# Nanobody variants against a DUF5629 domain-containing protein

The target was a DUF5629 domain-containing protein from Pseudomonadaceae.

Target sequence: MTDATPNLSSALNDSDMLIINGLHAFEFTFDQHLLIESMDGRDLKRWKFSPEQLAAATFDESLQSWLLINEDGEHRLVCLSAFTGNNNDEDEADADA

Starting nanobody, numbered sequentially along the chain: QVQLQESGGGLVQAGGSLRLSCAASGYTFLIRVTAWYRQAPGKEREFVAAIIIGGGTEYADSVKGRFTISRDNAKNTVYLQMNSLKPEDTAVYYCAAATRIGYRQTIYWGQGTQVTVSS

This is the structural model for those sequences.
């Protein structure tokens, strides 16, 4: 298991892409609300989380992901960063080349 | 501003291989991830593969083991090596690059390159 930070704000700040509910997302903002957009199919899929919903997020150590709840239900978020790639200081995560 | 130019598409027999290229220009230092999507006629655009700036990769299940994404930083170019091609891989393949400024990450799209796999 890794030393992944339990702080969602830091994880988002370090992220280069997100996976939400199994969908890869490359467009997002997180200055107050987290807004995530994913092009899967012809329609843009969108998720929105309030600051309160973000504060209630929990980190799942076994799946290395965050559980977030909004008005649409439960969502699983994976934050992938350059730190988890082959840059430096990577302990448990591999760079997939 | 980032511009993307795909190349390397064409007609290939089932079982064959192609390598697609995505050359990036403009403010390329802002790119955090480069991805390939594809869209077959009458179908929805779907994710194929992505590579993040640190080298991590992600693949759609339908292409794992057959496609490999890679990057040449000196050329600002991302490649998609497609092996064991099947007719269902026929599609326009789009390169996309996501750039980051502050708390906002946004995406740029190329114009696409056609891949046709004949039986």

All structures, and all gains, losses and ties in binding, were computed rather than measured.

## G55M

The G55M mutant was likely a far poorer binder than the starting nanobody, which remained the reference. G55, in CDR2, had no steady target contact, and the mutant could not be placed reliably, so contacts did not explain the loss. The loop may need glycine's backbone freedom.

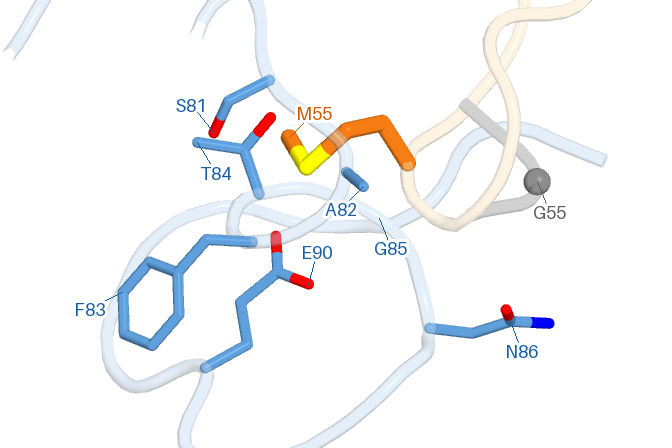
G55M overlaid on the reference pose near target S81 to N86, with the old residue gray, the new orange and the target blue. In every panel, a dashed line is a polar contact in that particular model; the description keeps to bonds found in a majority of the models.

## T57L

T57L roughly matched the reference in predicted binding and was not kept. Neither threonine nor leucine at this CDR2 position held a contact with the target.

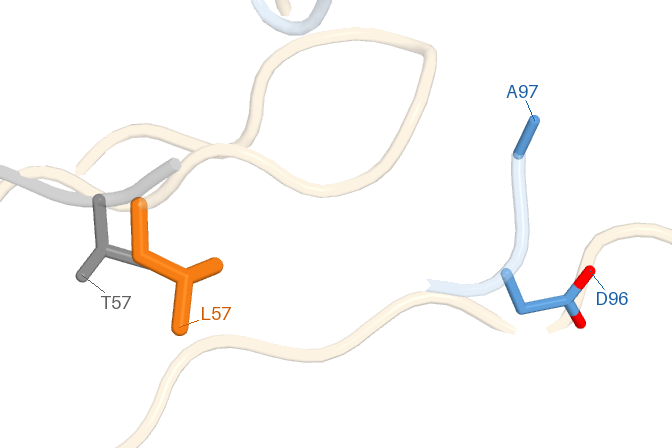
T57L with target D96 and A97.

## R32S+I52R+G56L

This mutant was predicted to bind far less tightly than the reference. In CDR1, serine lost R32's salt bridge to target D16. In CDR2, R52 formed its own bridge to D16 and hydrogen-bonded to the backbone of target L80 and S81, while L56 grazed target A82 and T84. Binder E58 lost its hydrogen bond to target H24. The new contacts apparently did not offset the losses, though no single swap could be blamed.

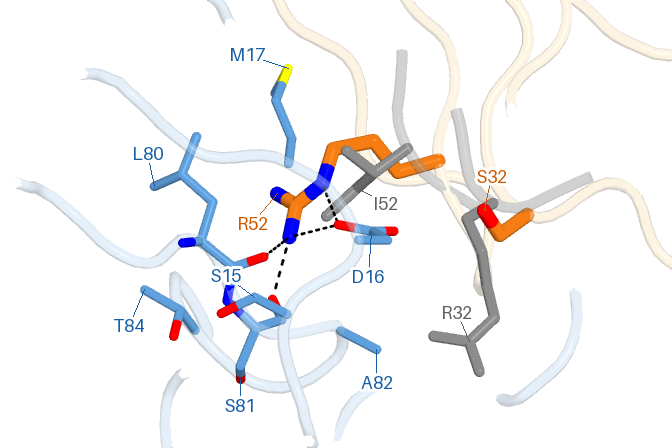
I52R and R32S with target D16, M17, L80 and S81.

## G54N+E58N+Q105Y

Together, these swaps strongly disfavored binding in the model, leaving no dependable complex. In the reference, G54 only brushed target A82, but E58 lay against target M17, H24 and L80, and Q105 in CDR3 hydrogen-bonded to the backbone of target D16 and F26. A bulky tyrosine may be unable to reproduce those bonds, but its effect was not isolated.

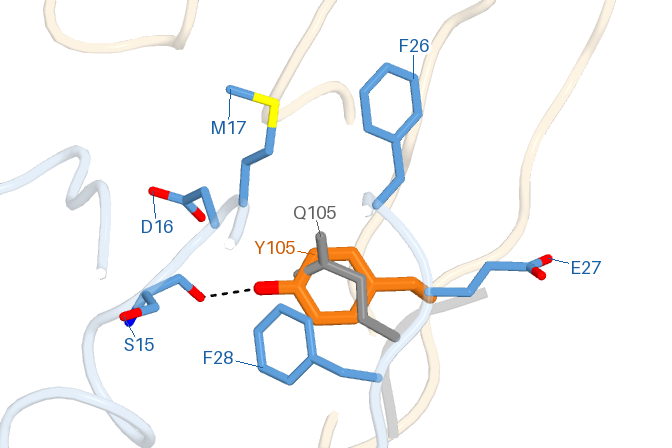
Q105Y with target D16, F26 and F28.

## R32E

For the R32E mutant, predicted affinity declined sharply, and no reliable binding arrangement emerged. The swap replaced the arginine paired with target D16 by an acid, probably turning attraction into repulsion.

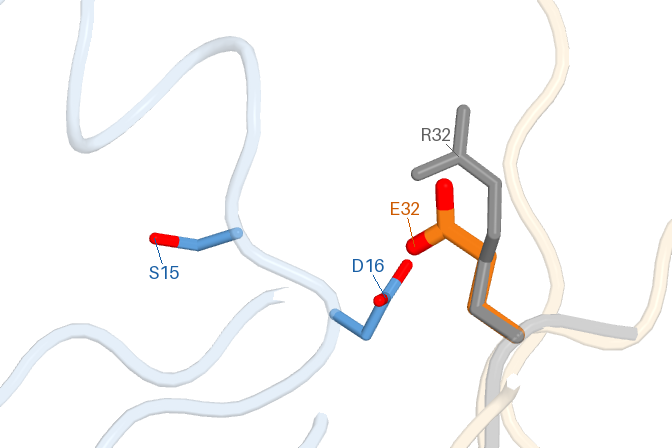
R32E overlaid on the reference pose beside target S15 and D16.

## A50F+G54Y+I107R

In the model, these swaps appeared to leave the nanobody much worse at binding, with its placement uncertain. A50 in CDR2 and I107 in CDR3 had both touched target F26, while G54 sat at the interface edge. Crowding or added charge around that ring was a plausible cause.

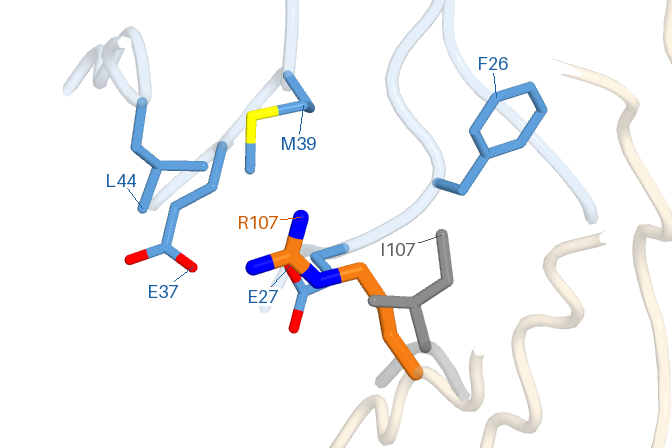
I107R overlaid on the reference pose near target F26, E27 and M39.

## I107L

The I107L mutant was likely a better binder and became the reference. Leucine kept isoleucine's packing against target F26 and E27, and a backbone hydrogen bond to E27 appeared. That bond did not recur consistently, so the gain may instead reflect an easier fit for a side chain that branches farther from the backbone.

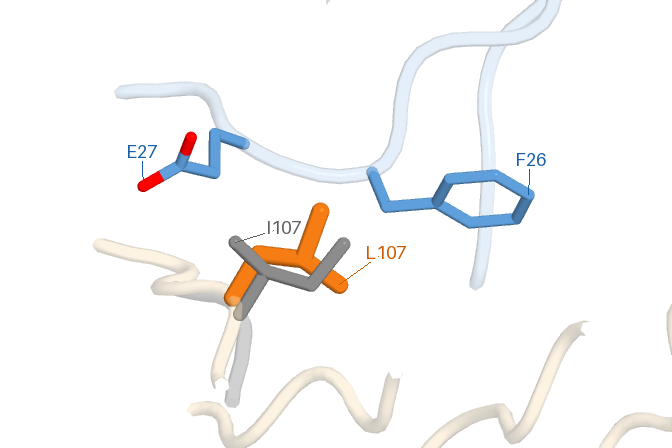
I107L with target F26 and E27.

## V33A

V33A outperformed the reference in predicted binding and was carried forward with I107L. Both valine and alanine at this CDR1 position rested against target F26, so the contacts alone did not explain the gain. The smaller side chain may have given the ring more room.

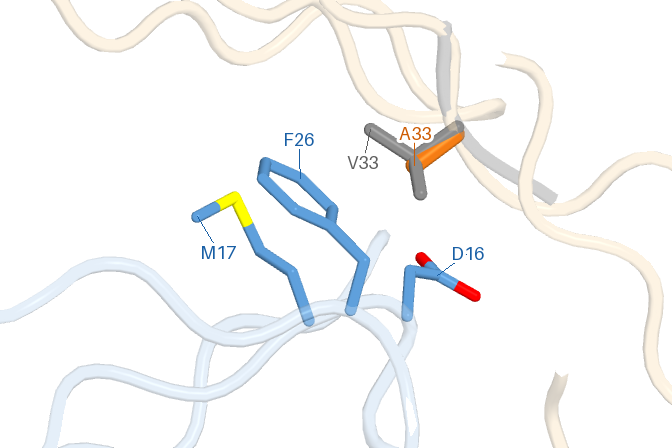
V33A with target D16, M17 and F26.

## L107K

The L107K mutant was expected to bind far less tightly than the reference and yielded no trustworthy complex. Leucine had covered target F26 and E27. Although E27 is acidic, a positive charge seemed a poor substitute for hydrophobic packing beside the ring.

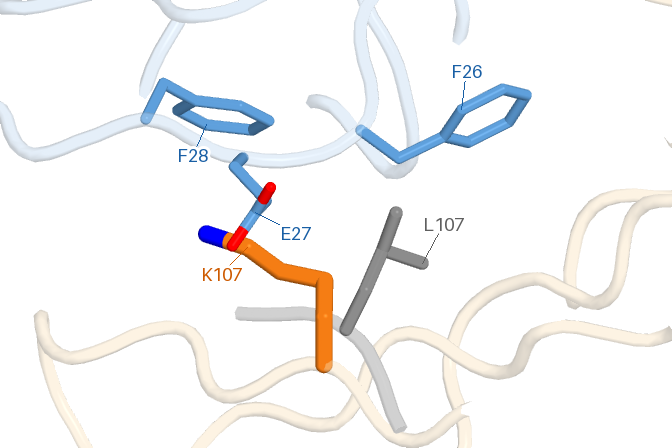
L107K overlaid on the reference pose beside target F26, E27 and F28.

## R32Y

R32Y disfavored binding in the model. Tyrosine still lay against target D16 but could not form the salt bridge. Binder A98 lost contact with target F26, and binder R100 with target N13 and F30. Binder R104 gained salt bridges to target E27 and E37 and a hydrogen bond to target T29, apparently too little to compensate.

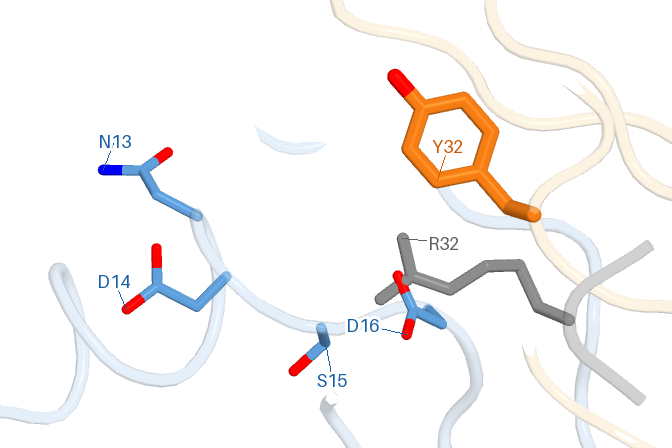
R32Y with target N13 to D16.

## R32Y+A98L+G102H

For this mutant, computed affinity fell steeply, and the binding geometry was unresolved. R32Y had been unfavorable alone, and the CDR3 swaps seemed to add to the cost. Leucine may have crowded target F26 where A98 had fitted, or histidine may have strained the loop where G102 skimmed target F30.

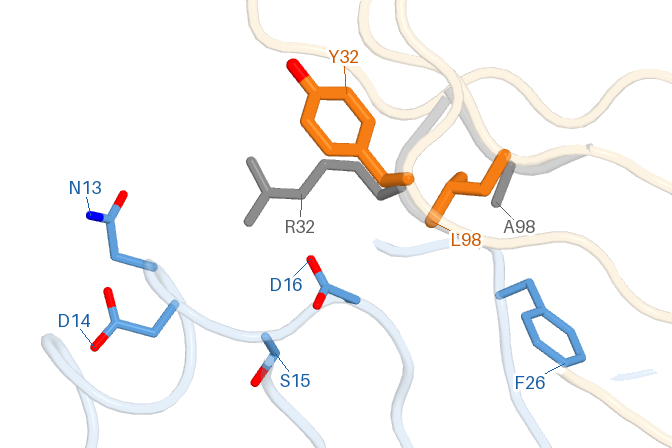
R32Y and A98L overlaid on the reference pose near target D16 and F26.

## T28I+I53R+Y103R

In the model, these swaps appeared to leave the nanobody better at binding, and all entered the reference. In CDR2, I53 had scarcely reached target D16, whereas R53 packed against it, with a salt bridge and a backbone hydrogen bond. In CDR3, R103 preserved tyrosine's backbone pairing with target F30 and its packing against F30 and D31. Binder R100 gained a hydrogen bond to target S15, while position 28 in CDR1 stayed out of contact. The contacts pointed toward I53R, but it was never tested alone.

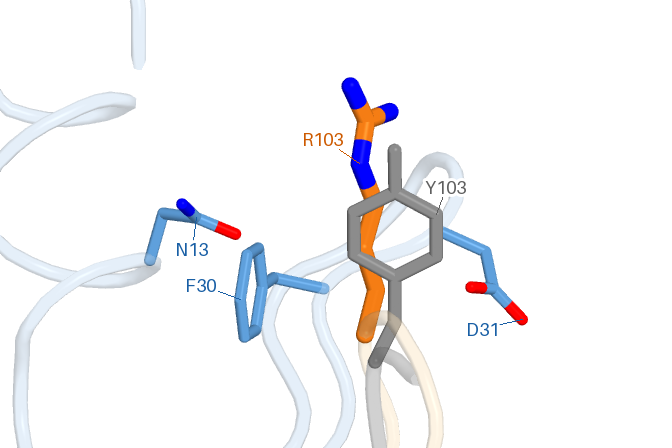
Y103R with target N13, F30 and D31.

## T106E

The T106E mutant was likely on par with the reference and was not kept. Both residues at this CDR3 position only brushed target F26 and E27, which may explain why the extra charge was tolerated.

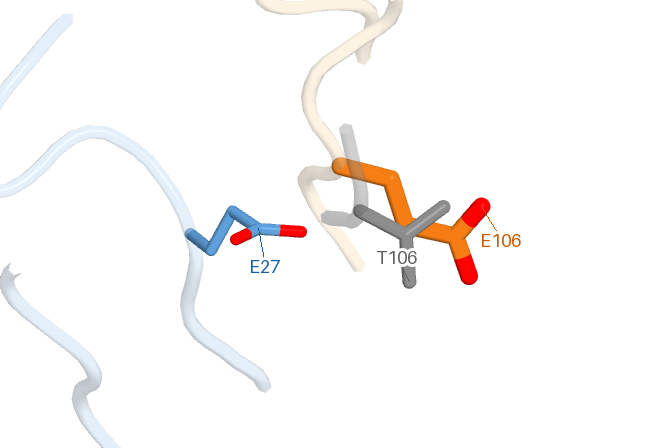
T106E with target E27.

## L107F

L107F about matched the reference in predicted binding, so leucine stayed. Phenylalanine retained the packing against target F26 and E27 and made a backbone hydrogen bond to E27, while binder A98 lost contact with F26. A larger hydrophobic residue seemed to fit without net benefit.

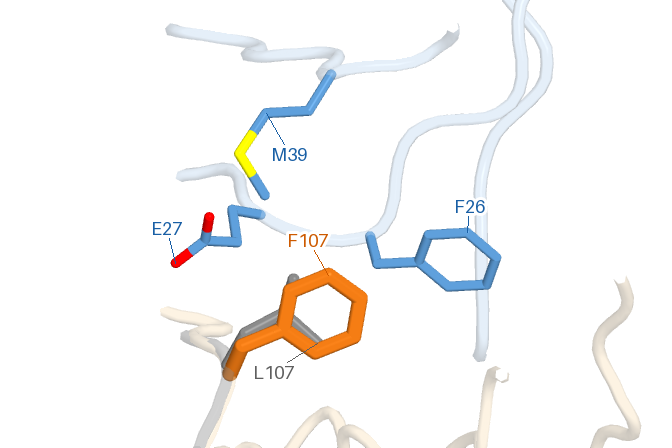
L107F with target F26, E27 and M39.

## G102S

The G102S mutant was predicted to bind about as tightly as the reference and was not adopted. Glycine had no steady target contact in this reference, and serine added only a glancing touch on target F30.

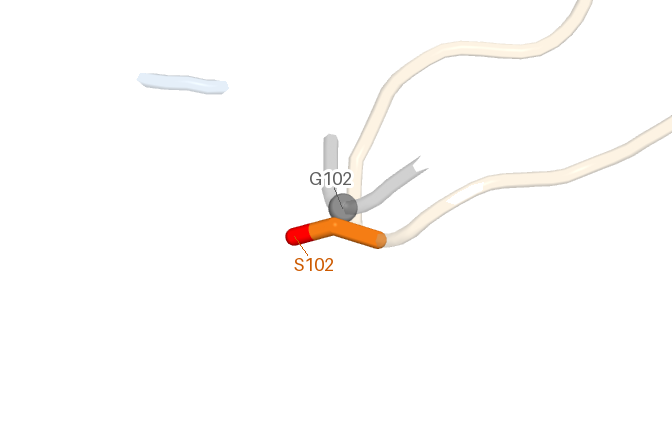
G102S, with no target residue near enough to draw.

## R100N

R100N in CDR3 disfavored modelled binding. Arginine had hydrogen-bonded to the backbone of target L12, N13 and S15 and lain against target F28 and F30. Asparagine, probably too short, kept none of this. The salt bridge from binder R32 to target D16 also disappeared, as did the packing of binder R103 and R104 against target D31 and T29, respectively.

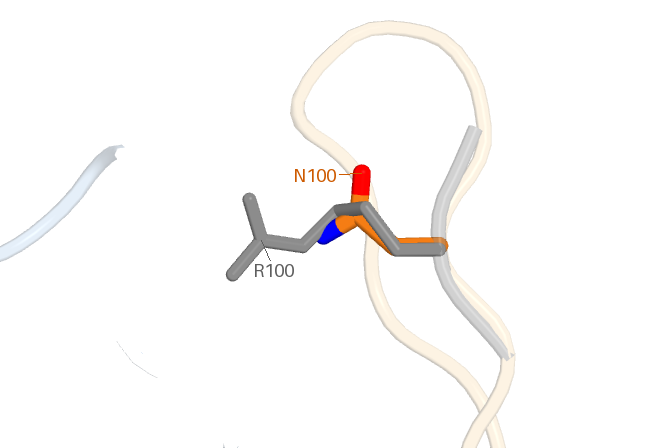
R100N, with the reference binder overlaid on the new pose and no target residue near enough to draw.

## E58H+Q105I+L107Y

For this mutant, predicted affinity dropped greatly, and no credible complex was obtained. Isoleucine could not supply Q105's side-chain hydrogen bonds to the target backbone, histidine replaced the acid bonded to target H24, and tyrosine added a polar ring at a position that had touched target F26. Their separate contributions remained unknown.

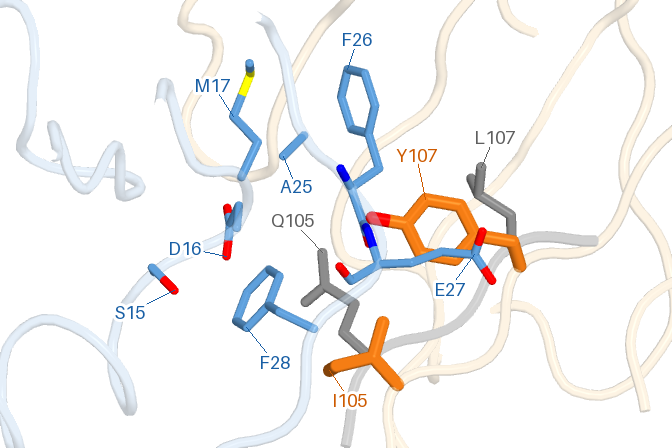
Q105I and L107Y overlaid on the reference pose near target D16, F26, E27 and F28.

## T28I+V33A+I53R+Y103R+I107L

The best design overall carried these swaps and was predicted to bind far better than the start, with a confidently modelled interface.

Final sequence: QVQLQESGGGLVQAGGSLRLSCAASGYIFLIRATAWYRQAPGKEREFVAAIIRGGGTEYADSVKGRFTISRDNAKNTVYLQMNSLKPEDTAVYYCAAATRIGRRQTLYWGQGTQVTVSS

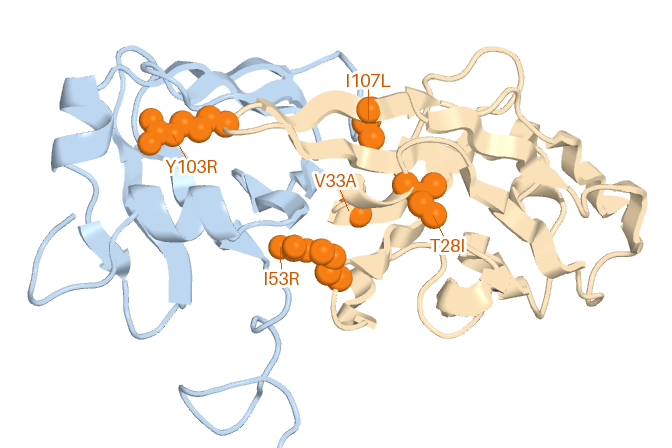
The final complex, with the target pale blue, the binder pale orange and side chains that differ from the start as orange spheres.

The predictions favored a hydrophobic pocket around target F26, lined by small binder residues A33, A35, A50 and A98, framework aromatics Y37 and F47, and leucine or phenylalanine at 107. Near target D16 they favored positive charge: arginine at binder position 32 and, less certainly, 53.

Binder R100 supplied a long reach to the target backbone. Binder Q105 also bonded to that backbone, and binder E58 to target H24, though both were only changed alongside other swaps.

The predictions argued against glutamate or tyrosine at binder position 32, lysine at 107, asparagine at 100 and methionine at 55. Bulky residues at 50 and 98 were also suspect, on the evidence of combined swaps only.